# A nanobody against an archease domain, swap by swap

The surface that this nanobody covered on its target, an archease domain-containing protein, joined a helical face of aspartates and aromatic side chains to a charged loop and a few neighbouring strand residues. All structures and outcomes described here were model predictions, and experiments might show different effects on binding.

Target sequence: MPYWLREHTADVAVEAEAQTLDGVFAAVADGLASTMCDSIPETGGDRFQLSVEAESREALLFDYLDQLIYERDVRSVLPVENDATVTEDGDRWAVDASARGIPFDDVEAREIKAVTYSDLALEETADGWRAYVVFDV

Starting nanobody: QLQLVESGGGLVQAGGSLRLSCTASGSASNMGWFRQGPGKEREFVAVIRVFDGRTYYVDSVKGRFTISRDNAKNTLYLQMNSLKSEDTAVYYCAAMTLSNNRFRRYWGKGTRVTVSS

Predicted starting complex, target first:
Amino acid sequence: MPYWLREHTADVAVEAEAQTLDGVFAAVADGLASTMCDSIPETGGDRFQLSVEAESREALLFDYLDQLIYERDVRSVLPVENDATVTEDGDRWAVDASARGIPFDDVEAREIKAVTYSDLALEETADGWRAYVVFDV
Amino acid sequence: QLQLVESGGGLVQAGGSLRLSCTASGSASNMGWFRQGPGKEREFVAVIRVFDGRTYYVDSVKGRFTISRDNAKNTLYLQMNSLKSEDTAVYYCAAMTLSNNRFRRYWGKGTRVTVSS
């Protein structure tokens, strides 16, 4: 009896470029917010802070975005207008970040379920940095 | 409308353990526990993400509390070990869904946990 394996993933990707590693982290985070909400309010919400550590820049980017999804759920907010500061300390990498948390009651949003590790790219370029990240919907 | 029913609260001495349960009437994107101590705002305790089973905890409970979910019973658990007086609170089961392009959080009625010295 024949059967067929079918693709059933409705994914979305964010590609970003920036002159700095800080900038590309923040740009991907803002891209994530845009995948969830077409009409982000220009005001409202309070800023909150988060910090993440990882063993590599790529793992850090993944964990940072995953943490933002976690913060969305815990705080019941959409994280927008992201700031990030990436540092290297020995063999560890860290990001100290902030976002404006817009309460769920103030936005319409689509669900992003998770960050996908496969196809994640973070590359130094001649003019700075490029990132490509896929999210499960 | 998602309904959440907690149980398992009670009085326990410091250093003791309790297991909270929450039965859900339907599916959610994540489920978790929040708590509200005397004179405090409701705060996050733990969450489990249904899609991939990842768990997250507030720092003050890491290593002491364990969140888990029984898919067959549609029941969420919080195992609380090495309890401290600071853990005294009303514990709320919570779930989040997406409906009509809006995230919605649903709350149970809460179950009281009192940790005495």

Numbering ran sequentially along each chain, without an antibody scheme. At the outset, binder Arg49 and Arg54 formed salt bridges with target Asp66, while binder Phe44, Val47 and Tyr56 gathered around target Tyr70. The binder's third hypervariable loop met the target around Asp73 and along the stretch from Phe104 to Glu111. Each mutant was made from the best design so far, the incumbent, and compared with it.

## Leu98→Ile and Phe103→Tyr

The mutant combining Leu98→Ile with Phe103→Tyr ranked far worse than the starting design. Binder Leu98 had rested on target Arg110 and Glu111, and binder Phe103 against target Arg72, Phe104, Ala109 and Glu111. No reliable complex was predicted afterwards. Branching nearer the backbone or an added ring hydroxyl may have disturbed this shared patch, but the two effects could not be separated.

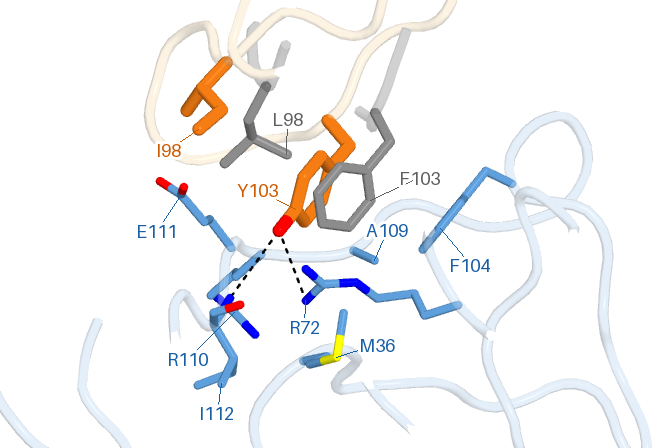
Leu98→Ile and Phe103→Tyr near target Arg72, Phe104 and Glu111, with old side chains gray, new ones orange and target residues blue. Only one of the repeated predictions is pictured each time, with dashes for its possible hydrogen bonds; the text counts only contacts that most of the models share.

## Asp52→Glu and Leu98→Thr

With Asp52→Glu and Leu98→Thr, the design ranked about level, and the incumbent stayed. Binder Thr98 gave up packing on target Arg110 but hydrogen-bonded to Glu111. The longer binder Glu52 lay more fully against target Ala114, with its negative charge close to that of Asp66. Binder Arg49 gained a salt bridge to target Asp73 and a hydrogen bond to the Lys113 backbone, yet approached the like-charged Arg72. Gains and penalties may have cancelled.

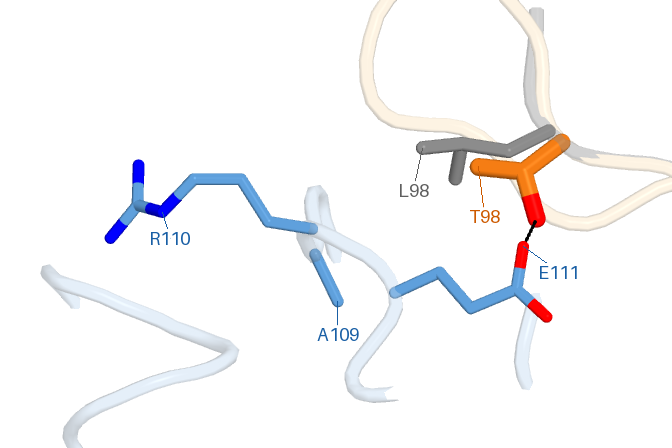
Leu98→Thr beside target Ala109, Arg110 and Glu111.

## Phe51→Tyr and Phe103→His

Pairing Phe51→Tyr with Phe103→His gave a mutant that ranked far worse, with no dependable placement on the target. Binder Phe51 had covered target Lys113, Ala114 and Asp136, while binder Phe103 occupied the patch around target Phe104. Both swaps made a contacting ring more polar, and either may have raised the cost of burying it.

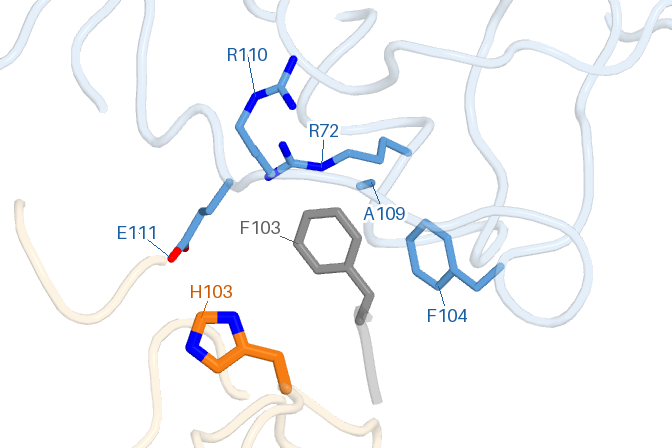
Phe103→His, laid onto the incumbent's pose, near target Arg72, Phe104 and Glu111.

## Arg49→Ser and Asp52→Asn

The swaps Arg49→Ser and Asp52→Asn together ranked far worse. Binder Arg49 had paired with target Asp66, whereas binder Asp52 only grazed target Ala114. Serine may have been too short to reach a polar partner across the interface, although the mutant's position was too uncertain to show this or to single out either swap.

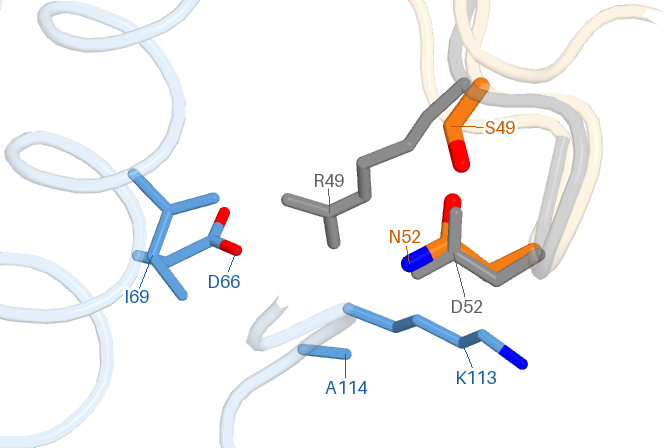
Arg49→Ser and Asp52→Asn, superimposed on the incumbent's pose, with target Asp66, Ile69, Lys113 and Ala114.

## Asn30→Ser

The single swap Asn30→Ser ranked better, and this mutant became the incumbent. Binder Asn30 had both pressed against target Asp73 and hydrogen-bonded to it; serine kept just the bond. Elsewhere, binder Met96 reached target Ser76, and binder Arg105 gained a hydrogen bond to the backbone of target Val74. A smaller donor plausibly satisfied the carboxylate while letting its neighbours settle closer.

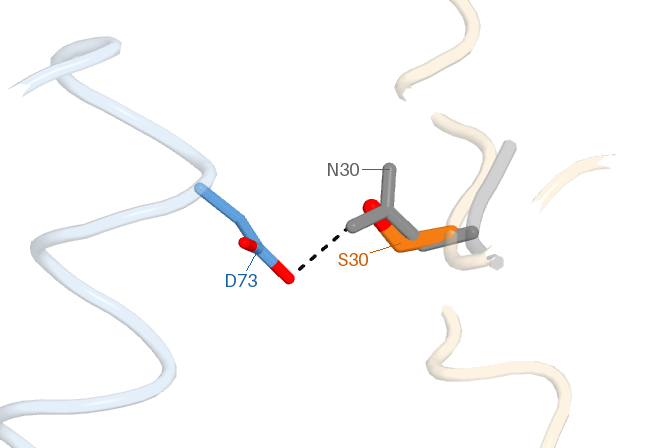
Asn30→Ser facing target Asp73.

## Val50→Ile and Tyr56→Asn

Against the new incumbent, Val50→Ile with Tyr56→Asn ranked far worse. Binder position 50 made no lasting target contact in either form. Binder Tyr56 had lain against target Gln67 and Tyr70 and hydrogen-bonded to the glutamine, but asparagine retained only the Tyr70 contact. Binder Met96 also lost touch with target Ser76. Losing a broad ring from the helical face was a plausible cause, though neither swap was tested alone.

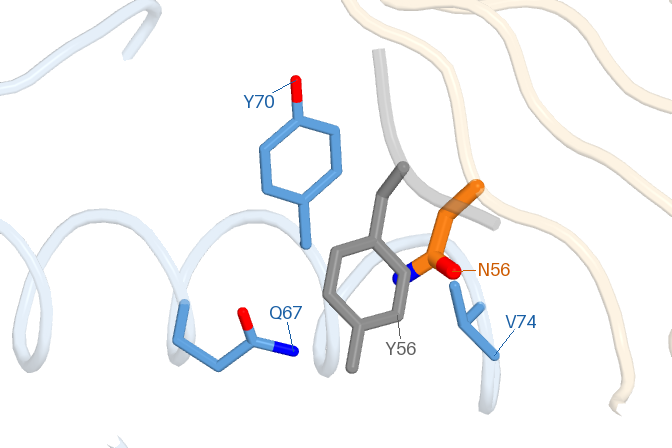
Tyr56→Asn beside target Gln67, Tyr70 and Val74.

## Arg54→Glu

The charge reversal Arg54→Glu ranked far worse. Binder Arg54 had leaned on target Asp66 and formed a salt bridge with it, and the mutant yielded no credible bound arrangement. Glutamate presumably turned attraction into repulsion at this acidic helix, which also carried target Asp63.

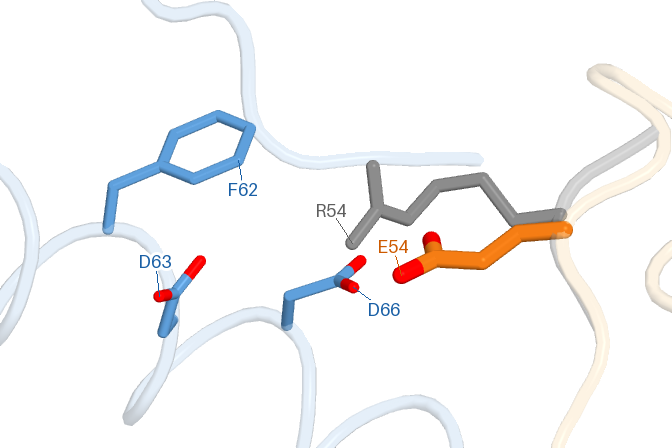
Arg54→Glu near target Phe62, Asp63 and Asp66.

## Met96→Val and Arg102→Tyr

A mutant bearing Met96→Val and Arg102→Tyr ranked far worse and could not be placed with confidence. Binder Met96 had touched target Asp73, Ser76 and Phe104, while binder Arg102 donated hydrogen bonds to the backbone of target Asp105 and Val107. Valine lacked methionine's reach and flexibility, and tyrosine offered fewer donors than arginine. Whether one change or both mattered remained open.

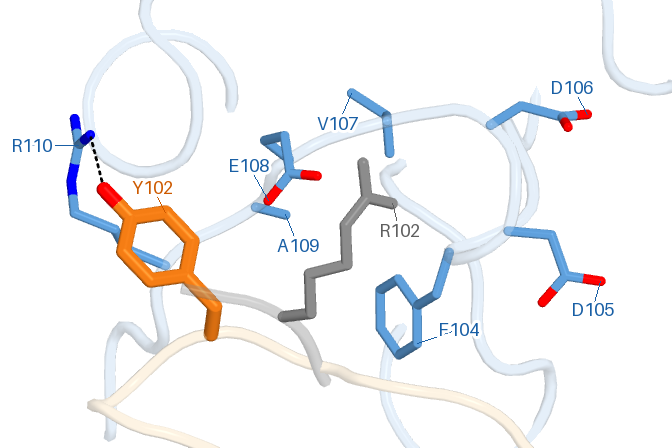
Arg102→Tyr alongside target Asp105, Val107 and Glu108.

## Val50→Ile and Leu98→Phe

Combining Val50→Ile with Leu98→Phe produced a mutant that ranked far better, and both swaps were carried forward. In the incumbent, binder Leu98 had touched only target Glu111; phenylalanine spread across target Arg72, Phe104, Ala109, Arg110 and Glu111. Binder Phe103 picked up target Asp73 and Ser76, although binder Met96 lost target Ser76 and Phe104, and binder Arg102 lost its bond to target Asp105.

A flat ring could suit this patch by meeting both an aromatic neighbour and the hydrocarbon stems of charged residues. Binder Ile50 again made no steady target contact, but an indirect effect could not be excluded, so the gain belonged to the pair.

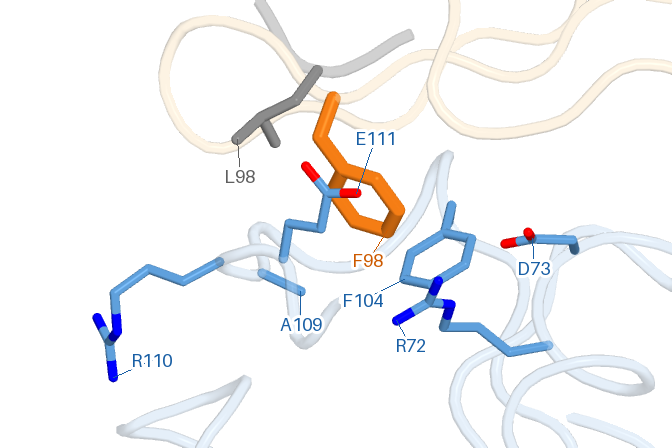
Leu98→Phe among target Arg72, Phe104, Ala109, Arg110 and Glu111.

## Ser29→Lys and Arg105→Phe

When Ser29→Lys and Arg105→Phe were introduced, the design ranked far worse, and its predicted placement became unreliable. Binder Ser29 had hydrogen-bonded to target Glu111, and binder Arg105 to target Ser76 and the backbone of Val74. A phenyl ring could not supply such bonds, while lysine, despite complementing glutamate in charge, may have been too long for serine's place.

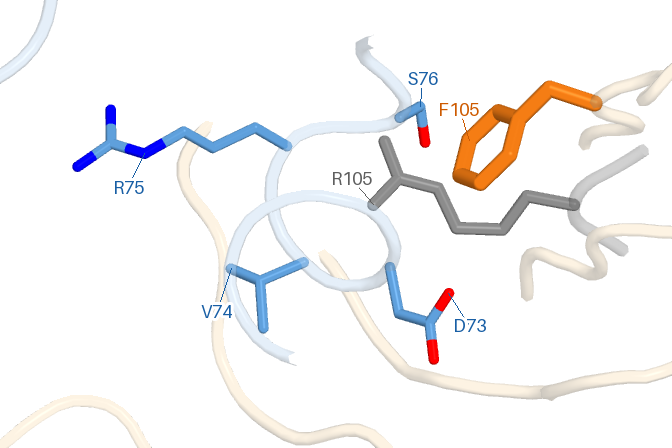
Arg105→Phe near target Asp73, Val74, Arg75 and Ser76.

## Asp52→Asn and Arg102→Lys

The pair Asp52→Asn and Arg102→Lys ranked much the same as the incumbent and was not retained. Binder position 52 skimmed target Ala114 before and after. Binder Arg102 had by now formed a salt bridge with target Glu108, whereas lysine only brushed target Phe104, Asp105, Val107 and Ala109. Binder Arg49 moved its hydrogen bond from the backbone of target Lys113 to that of Asp66 and gained contact with Ile69. The lost salt bridge was apparently either minor or compensated.

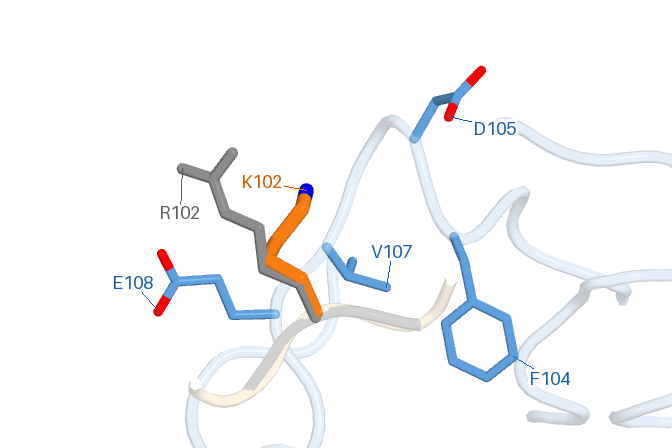
Arg102→Lys with target Phe104, Asp105, Val107 and Glu108.

## Arg49→Asn and Arg102→Trp

The mutant with Arg49→Asn and Arg102→Trp ranked better and replaced the incumbent. Binder Asn49 kept the hydrogen bond to the backbone of target Lys113, while surrendering arginine's salt bridge with Asp66 and contact with Tyr70. Binder Trp102 exchanged the salt bridge with target Glu108 for a hydrogen bond and lay against both Val107 and Glu108.

Binder Phe44 and Tyr56 gained packing on target Tyr70 and Asp66, respectively, as binder Arg54 and Thr55 lost backbone hydrogen bonds to that tyrosine. The indole may have suited the loop by combining a broad surface with a donor, but each swap's share was unknown.

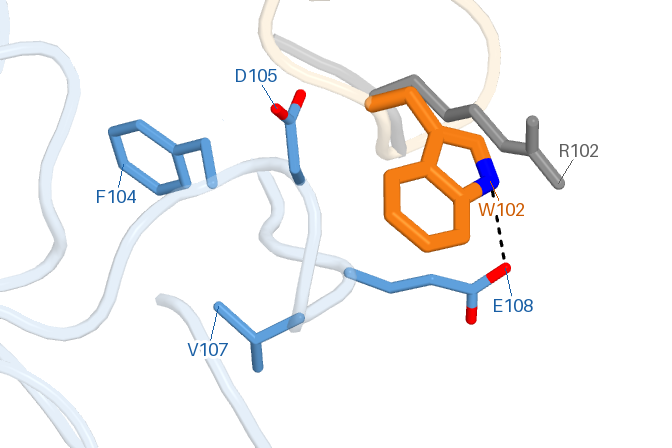
Arg102→Trp near target Phe104, Asp105, Val107 and Glu108.

## Asp52→Glu and Phe103→Leu

Together, Asp52→Glu and Phe103→Leu ranked far worse, leaving no trustworthy model of the complex. Binder Asp52 already sat near the like-charged target Asp66, and binder Phe103 rested on target Asp73, Ser76 and Phe104. Since Asp52→Glu had appeared in a mutant that ranked level, suspicion fell more on the lost ring, though glutamate might have been less welcome in this background.

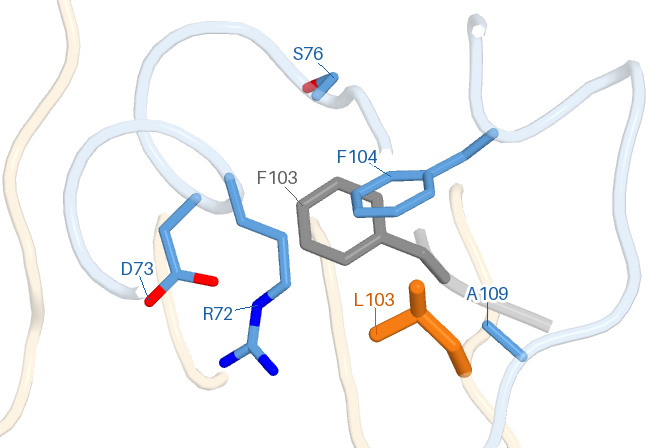
Phe103→Leu beside target Asp73, Ser76 and Phe104.

## Met96→Arg

On its own, Met96→Arg ranked far worse. Binder Met96 had lain against target Asp73, so a salt bridge was conceivable, yet no convincing complex emerged. The site probably favored an uncharged, flexible chain, and a nearby acid may not have repaid the cost of fitting in a bulky guanidinium group and stripping it of water.

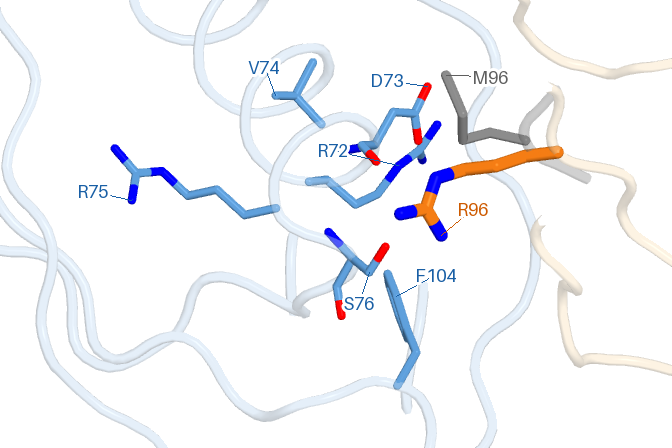
Met96→Arg, overlaid on the incumbent's pose, near target Asp73, Ser76 and Phe104.

## Phe103→Trp and Arg104→Thr

The combination of Phe103→Trp and Arg104→Thr ranked far worse. Binder Trp103 kept contact with target Phe104, traded Asp73 and Ser76 for Arg72 and Glu111, and hydrogen-bonded to the Ala109 backbone. Binder position 104 had no persistent target contact either way.

Although binder Ser30 and Met96 gained packing, binder Phe44 and Val47 parted from target Tyr70, and binder Arg54 lost a salt bridge with target Asp63. The local contacts did not explain the fall; one or both swaps may have tilted the nanobody away from the helix.

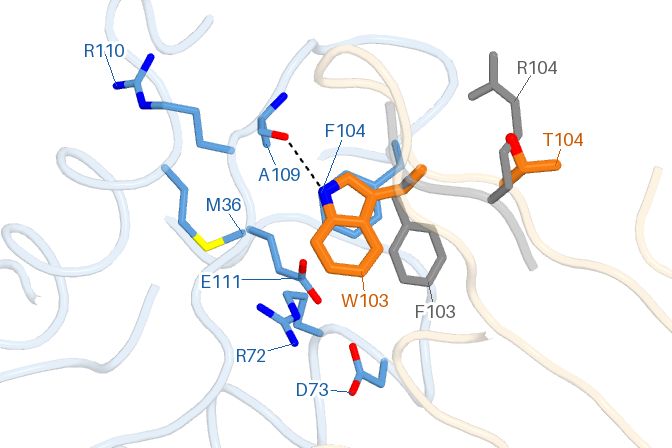
Phe103→Trp and Arg104→Thr with target Arg72, Phe104, Ala109 and Glu111.

## Asn49→Trp and Phe98→Lys

With Asn49→Trp and Phe98→Lys, the mutant ranked far worse and had no well-defined position on the target. Binder Asn49 had bonded to the backbone of target Lys113, where a rigid indole may not have fitted. Binder Phe98 had covered a patch including target Arg72 and Arg110, which could have repelled lysine. Either swap might have sufficed.

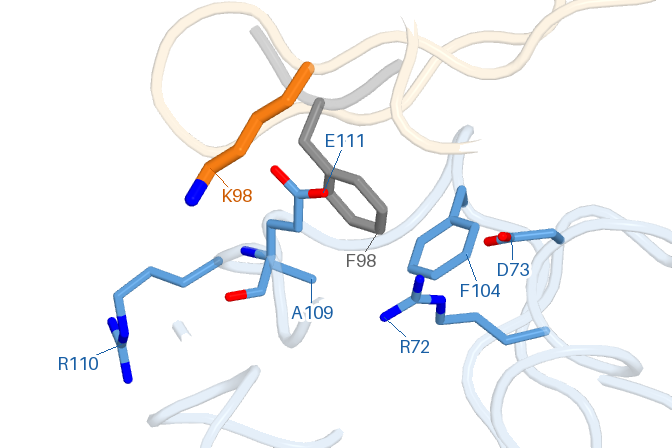
Phe98→Lys, laid onto the incumbent's pose, near target Arg72, Phe104, Arg110 and Glu111.

## The resulting design and the target's preferences

The best design overall emerged from the Arg49→Asn and Arg102→Trp mutant, which also carried Asn30→Ser, Val50→Ile and Leu98→Phe. It ranked far better than the start, and its interface was predicted with confidence.

Final nanobody: QLQLVESGGGLVQAGGSLRLSCTASGSASSMGWFRQGPGKEREFVAVINIFDGRTYYVDSVKGRFTISRDNAKNTLYLQMNSLKSEDTAVYYCAAMTFSNNWFRRYWGKGTRVTVSS

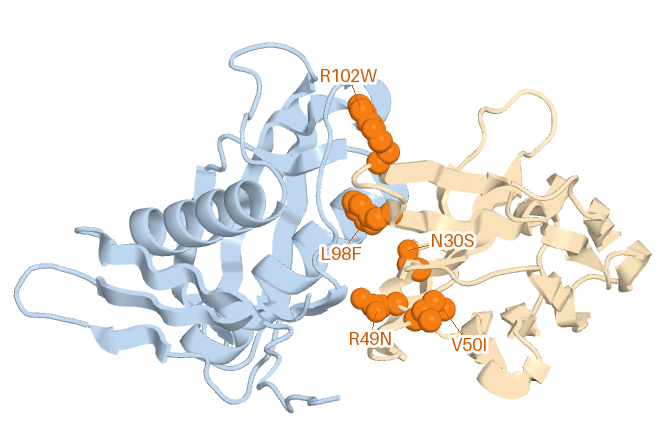
The whole final complex, with the target pale blue, the binder pale orange and side chains that differ from the start as orange spheres.

On the target's helical face, the predictions favored a positive charge at binder position 54, opposite target Asp63 and Asp66, with binder Phe44, Val47 and Tyr56 surrounding target Tyr70. Compact hydrogen-bond donors served nearby: binder Ser30 for target Asp73, Ser29 for target Glu111, and Asn49 for the backbone of target Lys113. Binder Phe51 covered the adjoining strand residues.

In the binder's third loop, the favored pattern was largely aromatic, with Phe98 and Phe103 against target Phe104 and Trp102 along target Val107 and Glu108, supported by uncharged binder Met96 and hydrogen-bonding binder Arg105. The clearest predicted liabilities in the binder were glutamate at 54 and arginine at 96. Paired swaps gave less direct warnings against replacing binder Phe103, shrinking Tyr56 or placing lysine at 98.